Mutating a nanobody against a DUF192 domain

The starting design is a nanobody that rests its binding loops and part of its framework against a largely nonpolar face of a DUF192 domain-containing protein from Halobacteria. All structures and binding effects here are computed predictions, not experimental measurements.

Target sequence: MLFVHDRPGTHAYVMRDMAFPLDIVFVASNGTVTRIHHAELPPAGTRDSDLTRYRGTGKYVLEVPYGYTNETGISVGDTVDIDGYDG

Starting nanobody: QVQLQESGGGLVQPGGSLRLSCAASGDVRSILVLGWYRQSPGKQRELVATIFLGGGGDHVYSVKGRFTISRENAKNAWYLQMNSLKPEDTGVYYCHALTARFRQSWGQGTQVTVSS

A model of the two together, with the target as the first chain:
């Protein structure tokens, strides 16, 4: 899934109410991958205040299936096309 | 590349239901994540529901419990079931596909109007 922030900056994401692990990918306004997290499910019963914070700097955040970036060789520094949303 | 076409929008009374359809063509096997987004007048486009494909089965996520994303078995069609509709659900609903290396495709949108 795609998240777009009003401006570039540091953001934190958590695995709230997820039933499956994700790759969390931060992307700069120019489409460059700046950070990749391999986010596992939190332990059962974990409170929101105790969830792991997956931090990065960017305008865009992509959540995709866990391991996708490793399987495809997508790394920090690669360019993606997300201009169709923000223009 | 993938092409998306939404359908099923229309006028509905508060409390009613609609089912939106998203038909995909082209390189549909490359779809990694498919989602529904909506845009109300004067607001930014927002996520409604997502389906993650692959990895030993489909996984779904919905922002609101009133909305459910699903896939037509063995077809290139996805649905958004919208129940208990409210006036604030009025907007243009877009199908979105994230494909290999994070390429994006958007549909043209379908209008949903919830009004008494």
């Amino acid at each position: 899934m795609l998240f777009v922030h009003d401006r570039p900056g540091t953001h934190a994401y958590v695995m709230r109410d997820m039933a499956f692990p994700l790759d969390i990918v931060f992307v700069a306004s120019n489409g460059t991958v700046t950070r990749i997290h391999h986010a596992e499910l939190p332990p059962a019963g974990t409170r929101d205040s105790d969830l792991t914070r997956y931090r990065g700097t960017g305008k865009y955040v992509l959540e995709v299936p866990y391991g996708y970036t490793n399987e495809t060789g997508i790394s920090v520094g690669d360019t993606v096309d997300i201009d169709g949303y923000d223009g | 590349q993938v092409q998306l076409q939404e359908s099923g929008g229309g006028l509905v009374q508060p409390g009613g239901s609609l089912r939106l359809s998203c038909a995909a063509s082209g390189d549909v096997r490359s779809i990694l994540v498919l989602g529904w987004y909506r845009q109300s007048p004067g607001k930014q486009r927002e996520l409604v529901a997502t389906i993650f494909l692959g990895g030993g089965g489909d996984h779904v996520y919905s922002v609101k419990g009133r909305f459910t994303i699903s896939r037509e078995n063995a077809k290139n069609a996805w649905y958004l079931q919208m129940n208990s509709l409210k006036p604030e659900d009025t907007g243009v609903y877009y199908c979105h596909a994230l494909t290999a290396r994070f390429r994006q495709s958007w549909g043209q949108g379908t209008q949903v109007t919830v009004s008494s």

Residues are numbered sequentially along each chain, not by an antibody scheme. The binder's CDR1 lies against target Val64, Pro65 and Tyr68, its CDR2 reaches target Met1 and Phe20, and its CDR3 covers a hydrophobic patch around target Leu62. Every mutation is made in the binder, on the best design so far.

Trial 1 makes Phe52Leu in CDR2, where the ring packs against target Met1, Phe20, Leu22, Glu63, Val64 and Pro65. The binder bearing it is predicted to perform like the starting design, which is retained. Leucine loses target Leu22 and Glu63 but keeps the rest, suggesting that a smaller hydrophobic side chain suffices.

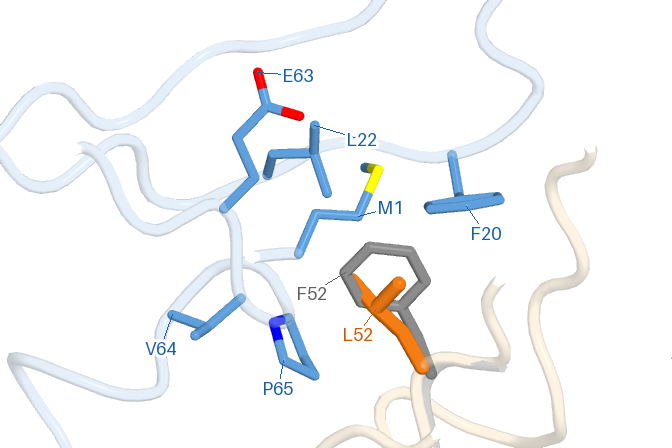
Phe52Leu near target Met1, Phe20 and Pro65, with the old side chain gray, the new one orange and target residues blue. Dashes in these pictures mark polar contacts in a single prediction; the discussion ignores those that don't recur across predictions.

Trial 2 combines Leu32Phe, Phe52Leu and Arg101Gly. Leu32 touches target Val64, Pro65 and Tyr68, and the backbone of Arg101 hydrogen-bonds to that tyrosine. The variant's predicted binding falls far below the starting design's. No reliable pose emerges. Since Phe52Leu alone is tolerated, suspicion falls on the other mutations or their combination.

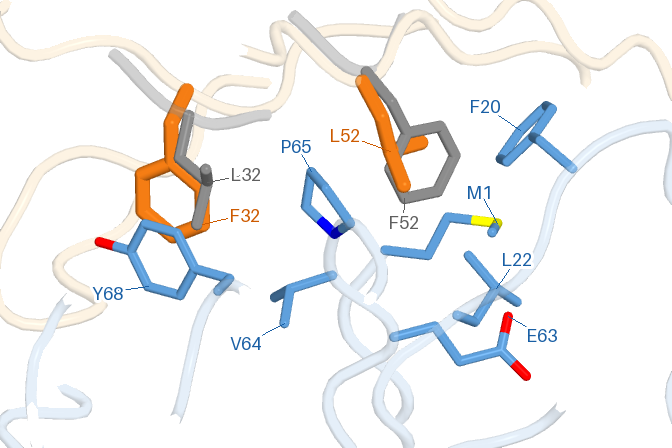
Phe52Leu and Leu32Phe near target Phe20, Val64 and Tyr68.

Trial 3 makes Phe52Tyr, Phe102His and Gln104Gly. In CDR3, Phe102 sits among target Val25, Leu62, Val64, Tyr68, Ile74 and Val80, while Gln104 hydrogen-bonds to the backbone of target Ile82. The binder's modelled hold is much weaker. Its placement is uncertain, but a polar histidine plausibly suits this oily patch poorly.

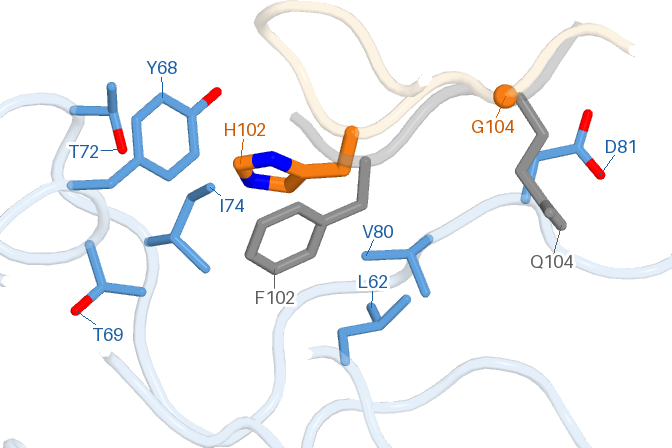
Phe102His and Gln104Gly, overlaid on the earlier pose, near target Leu62, Ile74 and Val80.

Trial 4 makes His59Tyr, Leu98Lys and Gln104Tyr, replacing residues that touch target Phe20, Leu62 and Ile82, respectively. This binder is predicted to underperform the starting design badly. It has no dependable pose; burying lysine's charge against a leucine is one possible cost.

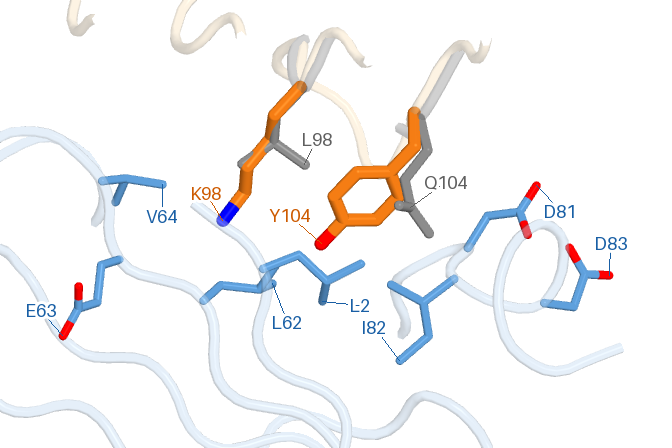
Gln104Tyr and Leu98Lys, overlaid on the earlier pose, near target Leu62, Val64 and Ile82.

Trial 5 makes Leu32Phe, His59Arg and Arg101Ile. His59 rests on target Phe20, and the other two contact target Tyr68. Computed binding is far poorer, with no settled pose. Trial 2 also changes binder positions 32 and 101, so their effects remain entangled.

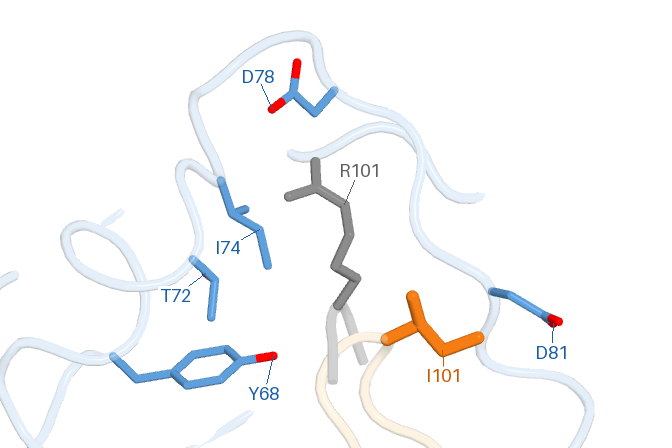
Arg101Ile near target Tyr68, Ile74 and Asp78.

Trial 6 makes Leu32Asp, beside target Val64 and Pro65, with Gly54Asn and Gly57Thr, at CDR2 glycines lacking steady target contacts. The predicted hold is much weaker, and the pose is unresolved. Aspartate may be too polar for these neighbors, or the loop may need glycine's flexibility.

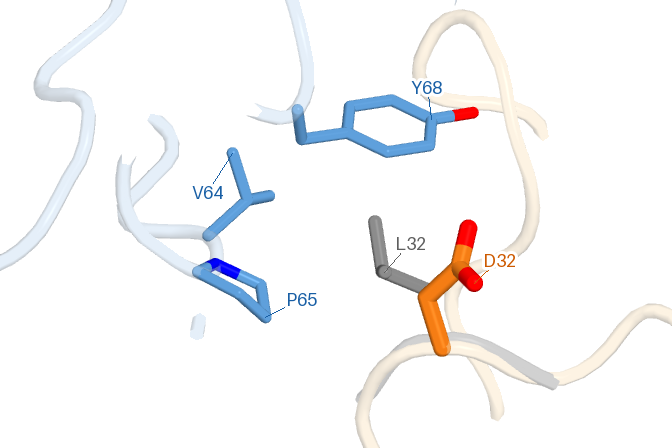
Leu32Asp, overlaid on the earlier pose, near target Val64, Pro65 and Tyr68.

Trial 7 makes Leu32Tyr, Thr99Ser and Phe102Leu. Leu32 and Phe102 both touch target Val64 and Tyr68, while Thr99 only grazes the latter. The binder is predicted to underperform the starting design. Leu102 keeps the ring's neighbors and Ser99 gains a backbone hydrogen bond to target Tyr68, but Tyr32 loses target Val64 and Pro65. That lost packing may matter in this pose.

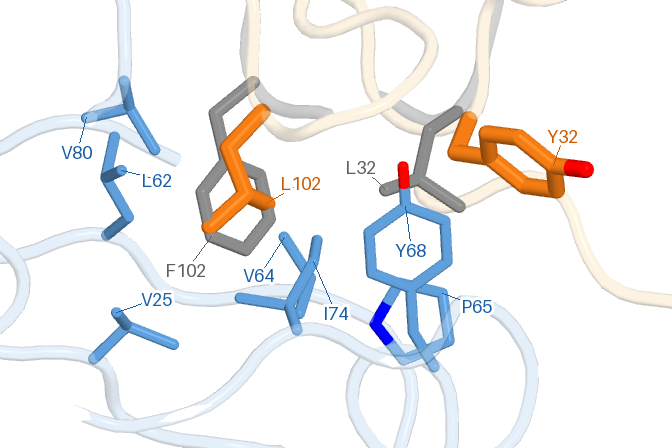
Phe102Leu and Leu32Tyr near target Leu62, Val64 and Tyr68.

Trial 8 makes Thr50Ser, Phe52Gly and Ala100Gln. Thr50 and Phe52 pack against target Met1, and Ala100 brushes target Tyr68. Predicted binding drops far below that of the start. No trustworthy pose appears, perhaps because glycine leaves empty the space that phenylalanine or leucine fills.

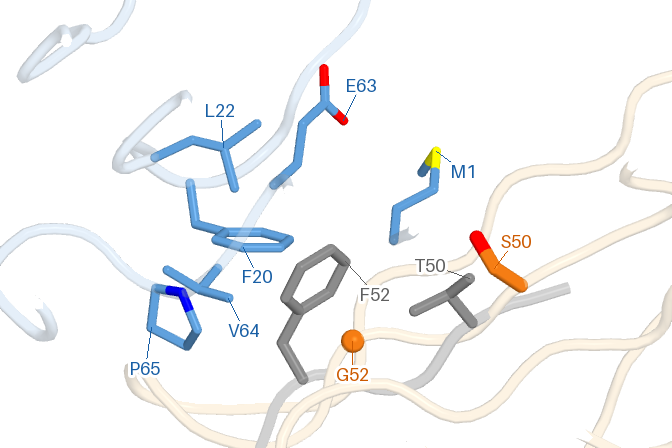
Phe52Gly and Thr50Ser near target Met1, Phe20 and Leu22.

Trial 9 makes Phe52Met, Asp58Asn and Ala100Lys. Phe52 spans target Met1 to Pro65, Asp58 has no steady partner, and Ala100 is at the edge of target Tyr68. The modelled hold is stronger, and this becomes the best design so far. The pose shifts: Met52 lies against target Pro65, Gly67 and Tyr68, binder Val33 gains target Pro65 and Tyr68, and binder Leu32 loses target Val64 and Pro65. Flexible methionine may permit this reseating. Asn58 and Lys100 make little or no contact, but no mutation can be credited alone.

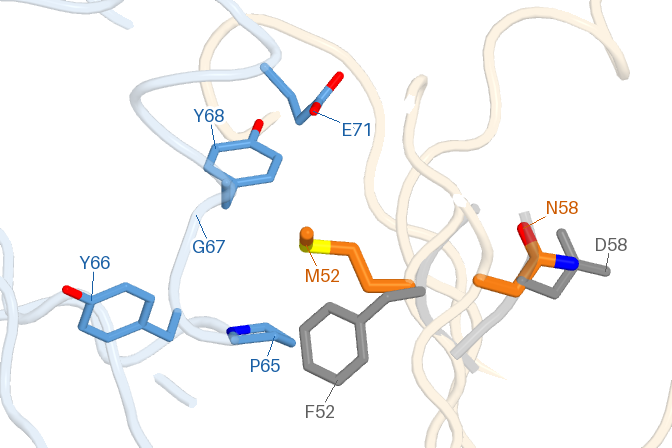
Phe52Met and Asp58Asn, with the old binder overlaid on the new pose, near target Pro65, Gly67 and Tyr68.

Trial 10 makes Gly54Thr, Leu98Phe and Phe102Ile. Gly54 now skims target Glu71, Leu98 packs on target Val64 and Tyr68, and Phe102 occupies the hydrophobic patch. This binder is predicted to fall well short of the best design so far. Its pose is uncertain. Both CDR3 replacements are hydrophobic, so their shape, or the lost glycine, may be responsible.

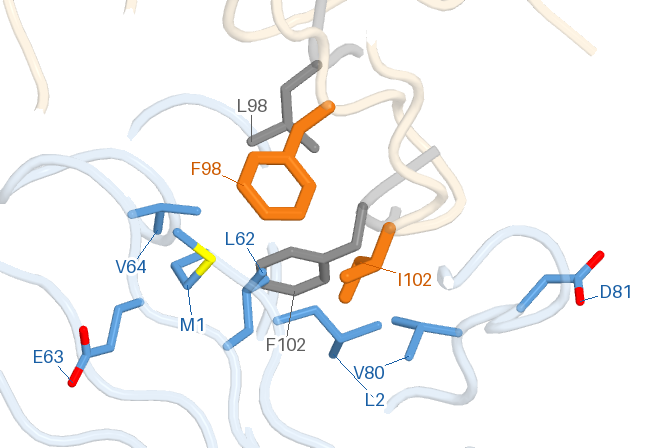
Phe102Ile and Leu98Phe near target Leu62, Val64 and Val80.

Trial 11 changes the same sites, with the same contacts, through Gly54Ala, Leu98Glu and Phe102Leu. Computed binding is far worse than that of the trial 9 design. No clear pose forms, and a charged glutamate beside target Val64 is a plausible liability.

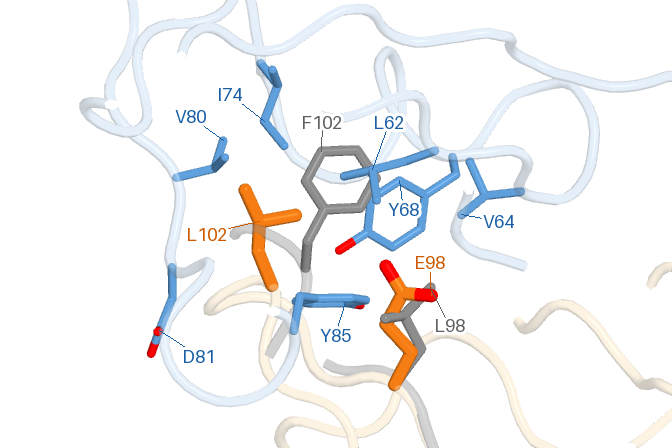
Phe102Leu and Leu98Glu, overlaid on the earlier pose, near target Leu62, Val64 and Tyr68.

Trial 12 makes Leu32Tyr alone, where leucine now touches only target Tyr68. The predicted hold is stronger, and the mutation is carried forward. Tyr32 extends along the target helix to Glu71 and Thr72, while binder Met52 gains target Glu71 and binder Lys100 packs on target Thr72. The larger ring probably covers more helix and, unlike in trial 7, has no contact with target Val64 or Pro65 to give up.

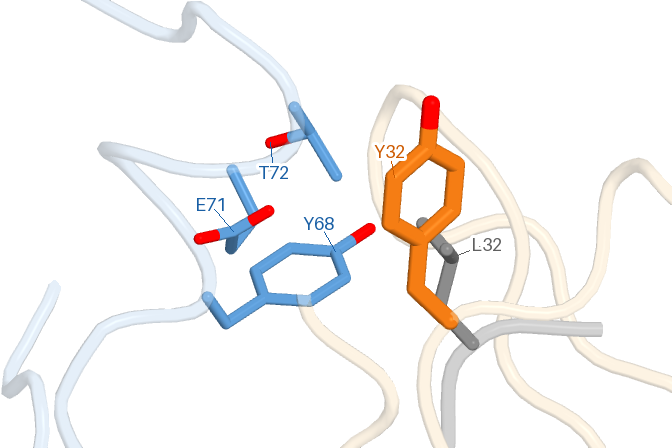
Leu32Tyr near target Tyr68, Glu71 and Thr72.

Trial 13 makes Leu98Thr, Arg101Pro and Arg103Lys. Leu98 touches target Val64 and Tyr68, Arg101 pairs backbones with target Asp81, and Arg103 forms a salt bridge with that aspartate. The binder is predicted to underperform the best design so far by a wide margin, without a reliable pose. Proline lacks a backbone hydrogen to donate and threonine offers less nonpolar surface; either could contribute.

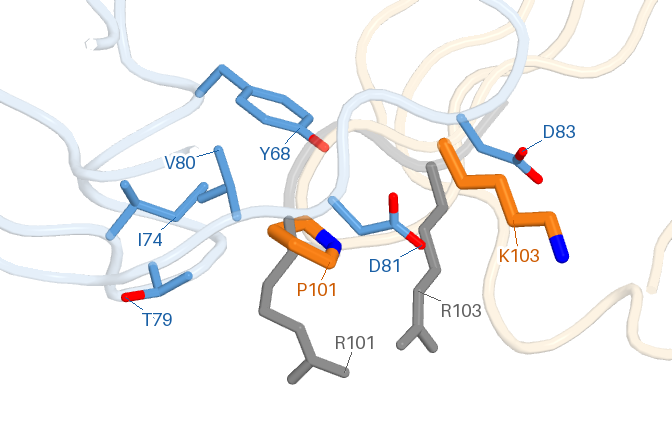
Arg101Pro and Arg103Lys near target Val80, Asp81 and Asp83.

Trial 14 makes Gly55His, Thr99Leu and Arg101Lys. The backbones of these residues hydrogen-bond to target Glu71, Tyr68 and Asp81, respectively. Predicted binding is far below that of the trial 12 design. The pose shifts, with His55 and Leu99 keeping their partners while Lys101 trades target Val80 and Asp81 for Tyr68, Gly73 and Ile74. Binder Val33 loses target Tyr68, and binder Leu47 and Thr50 lose target Phe20. The new contacts apparently fail to compensate.

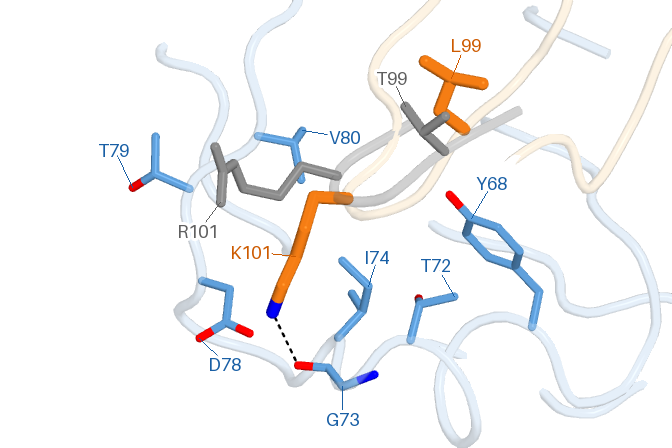
Arg101Lys and Thr99Leu near target Tyr68, Gly73 and Ile74.

Trial 15 makes Tyr32Phe, Thr99Asp and Phe102Leu. Tyr32 lies along the target helix, Thr99 bonds through its backbone to target Tyr68, and Phe102 fills the hydrophobic patch. The modelled hold is stronger, and all three mutations are kept. Phe32 and Asp99 preserve their predecessors' contacts, while Leu102 packs only against target Leu62 and Tyr68. Binder Arg101 gives up its backbone pairing with target Asp81 and now packs on target Ile74 and forms a salt bridge with target Asp78. A smaller residue 102 may let the loop resettle, though the mutations are not separated.

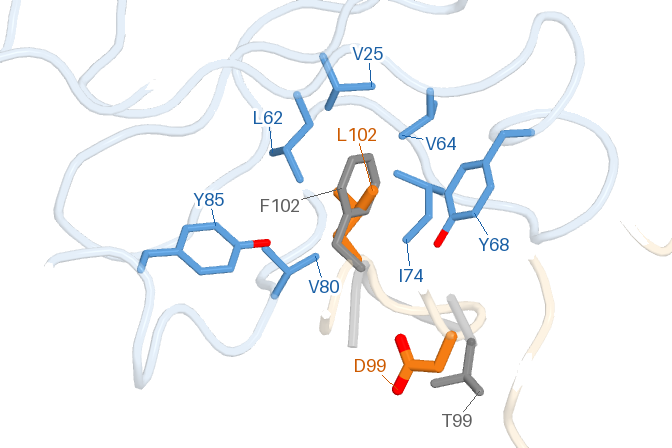
Phe102Leu and Thr99Asp near target Leu62, Tyr68 and Tyr85.

Trial 16 makes Val33Tyr, Gly54His and Arg101Ile. Val33 packs on target Pro65 and Tyr68, Gly54 lightly touches target Glu71, and Arg101 engages target Ile74, Asp78 and Thr79. This binder is predicted to do far worse than the best design so far. Its pose is undetermined, but isoleucine cannot form the salt bridge, and the larger side chains may crowd the helix.

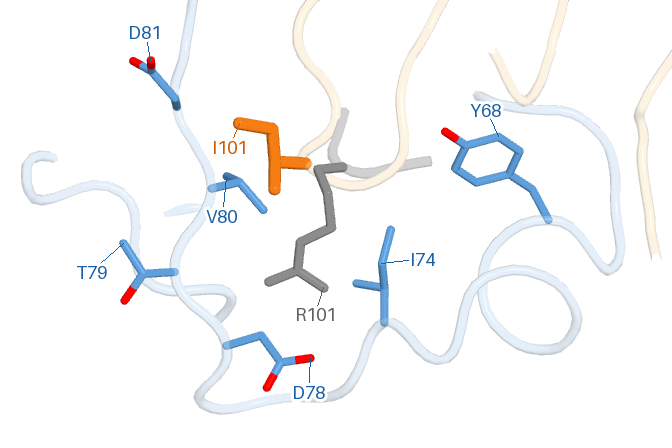
Arg101Ile near target Ile74, Asp78 and Thr79.

Trial 17 makes Leu98Val, Lys100Tyr and Arg101His. Leu98 and Lys100 contact target Tyr68, Lys100 also packs on target Thr72, and Arg101 pairs with target Asp78. Computed binding is far poorer than that of the trial 15 design, with no dependable pose. Valine and histidine may be too short to reach their predecessors' partners.

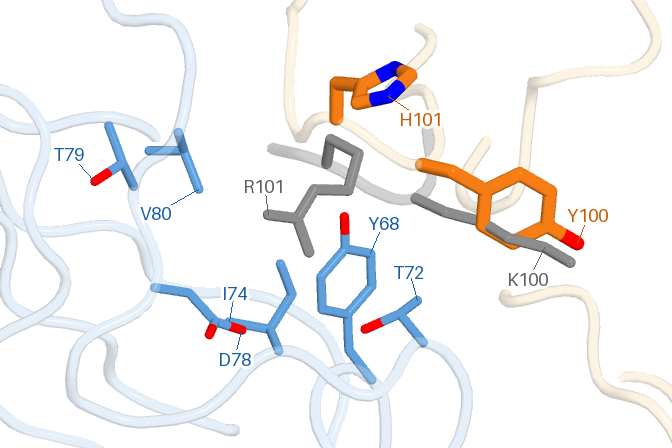
Arg101His and Lys100Tyr, overlaid on the earlier pose, near target Thr72, Ile74 and Asp78.

The best design overall comes from trial 15 and carries Leu32Phe, Phe52Met, Asp58Asn, Thr99Asp, Ala100Lys and Phe102Leu. It is predicted to bind far better than the start, through a confidently modelled interface.

Final nanobody: QVQLQESGGGLVQPGGSLRLSCAASGDVRSIFVLGWYRQSPGKQRELVATIMLGGGGNHVYSVKGRFTISRENAKNAWYLQMNSLKPEDTGVYYCHALDKRLRQSWGQGTQVTVSS

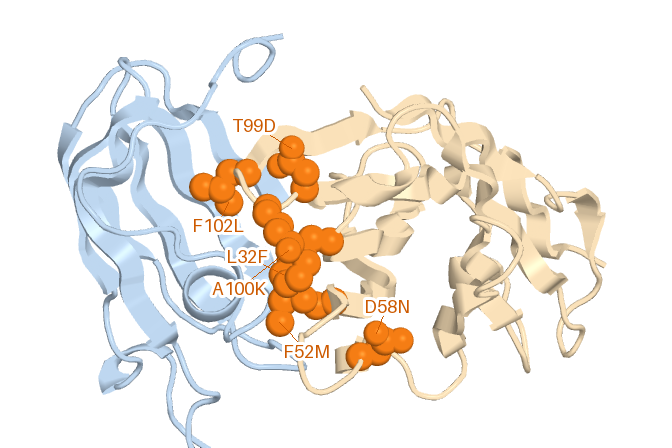
The final complex, with the target pale blue, the binder pale orange and side chains that differ from the start as orange spheres.

The predictions favor a binder that surrounds target Tyr68. In the final pose, this means an aromatic ring at binder position 32 along the helix, with nonpolar Val33, Met52, Leu98 and Leu102 against the tyrosine and its neighbors. The binder's CDR3 backbone supplies hydrogen bonds to the same tyrosine, while binder Leu47, Thr50 and Tyr61 cover target Phe20. At the rim, binder Arg101 and Arg103 provide long, positive side chains for target Asp78 and Asp81.

The predictions disfavor replacing binder Leu98, Arg101 or Gly54, since every variant that does so fares far worse. They also caution against removing the side chain at binder position 52 or putting polar groups into the hydrophobic patch. These warnings all come from combined mutations, so they mark risks rather than isolated causes.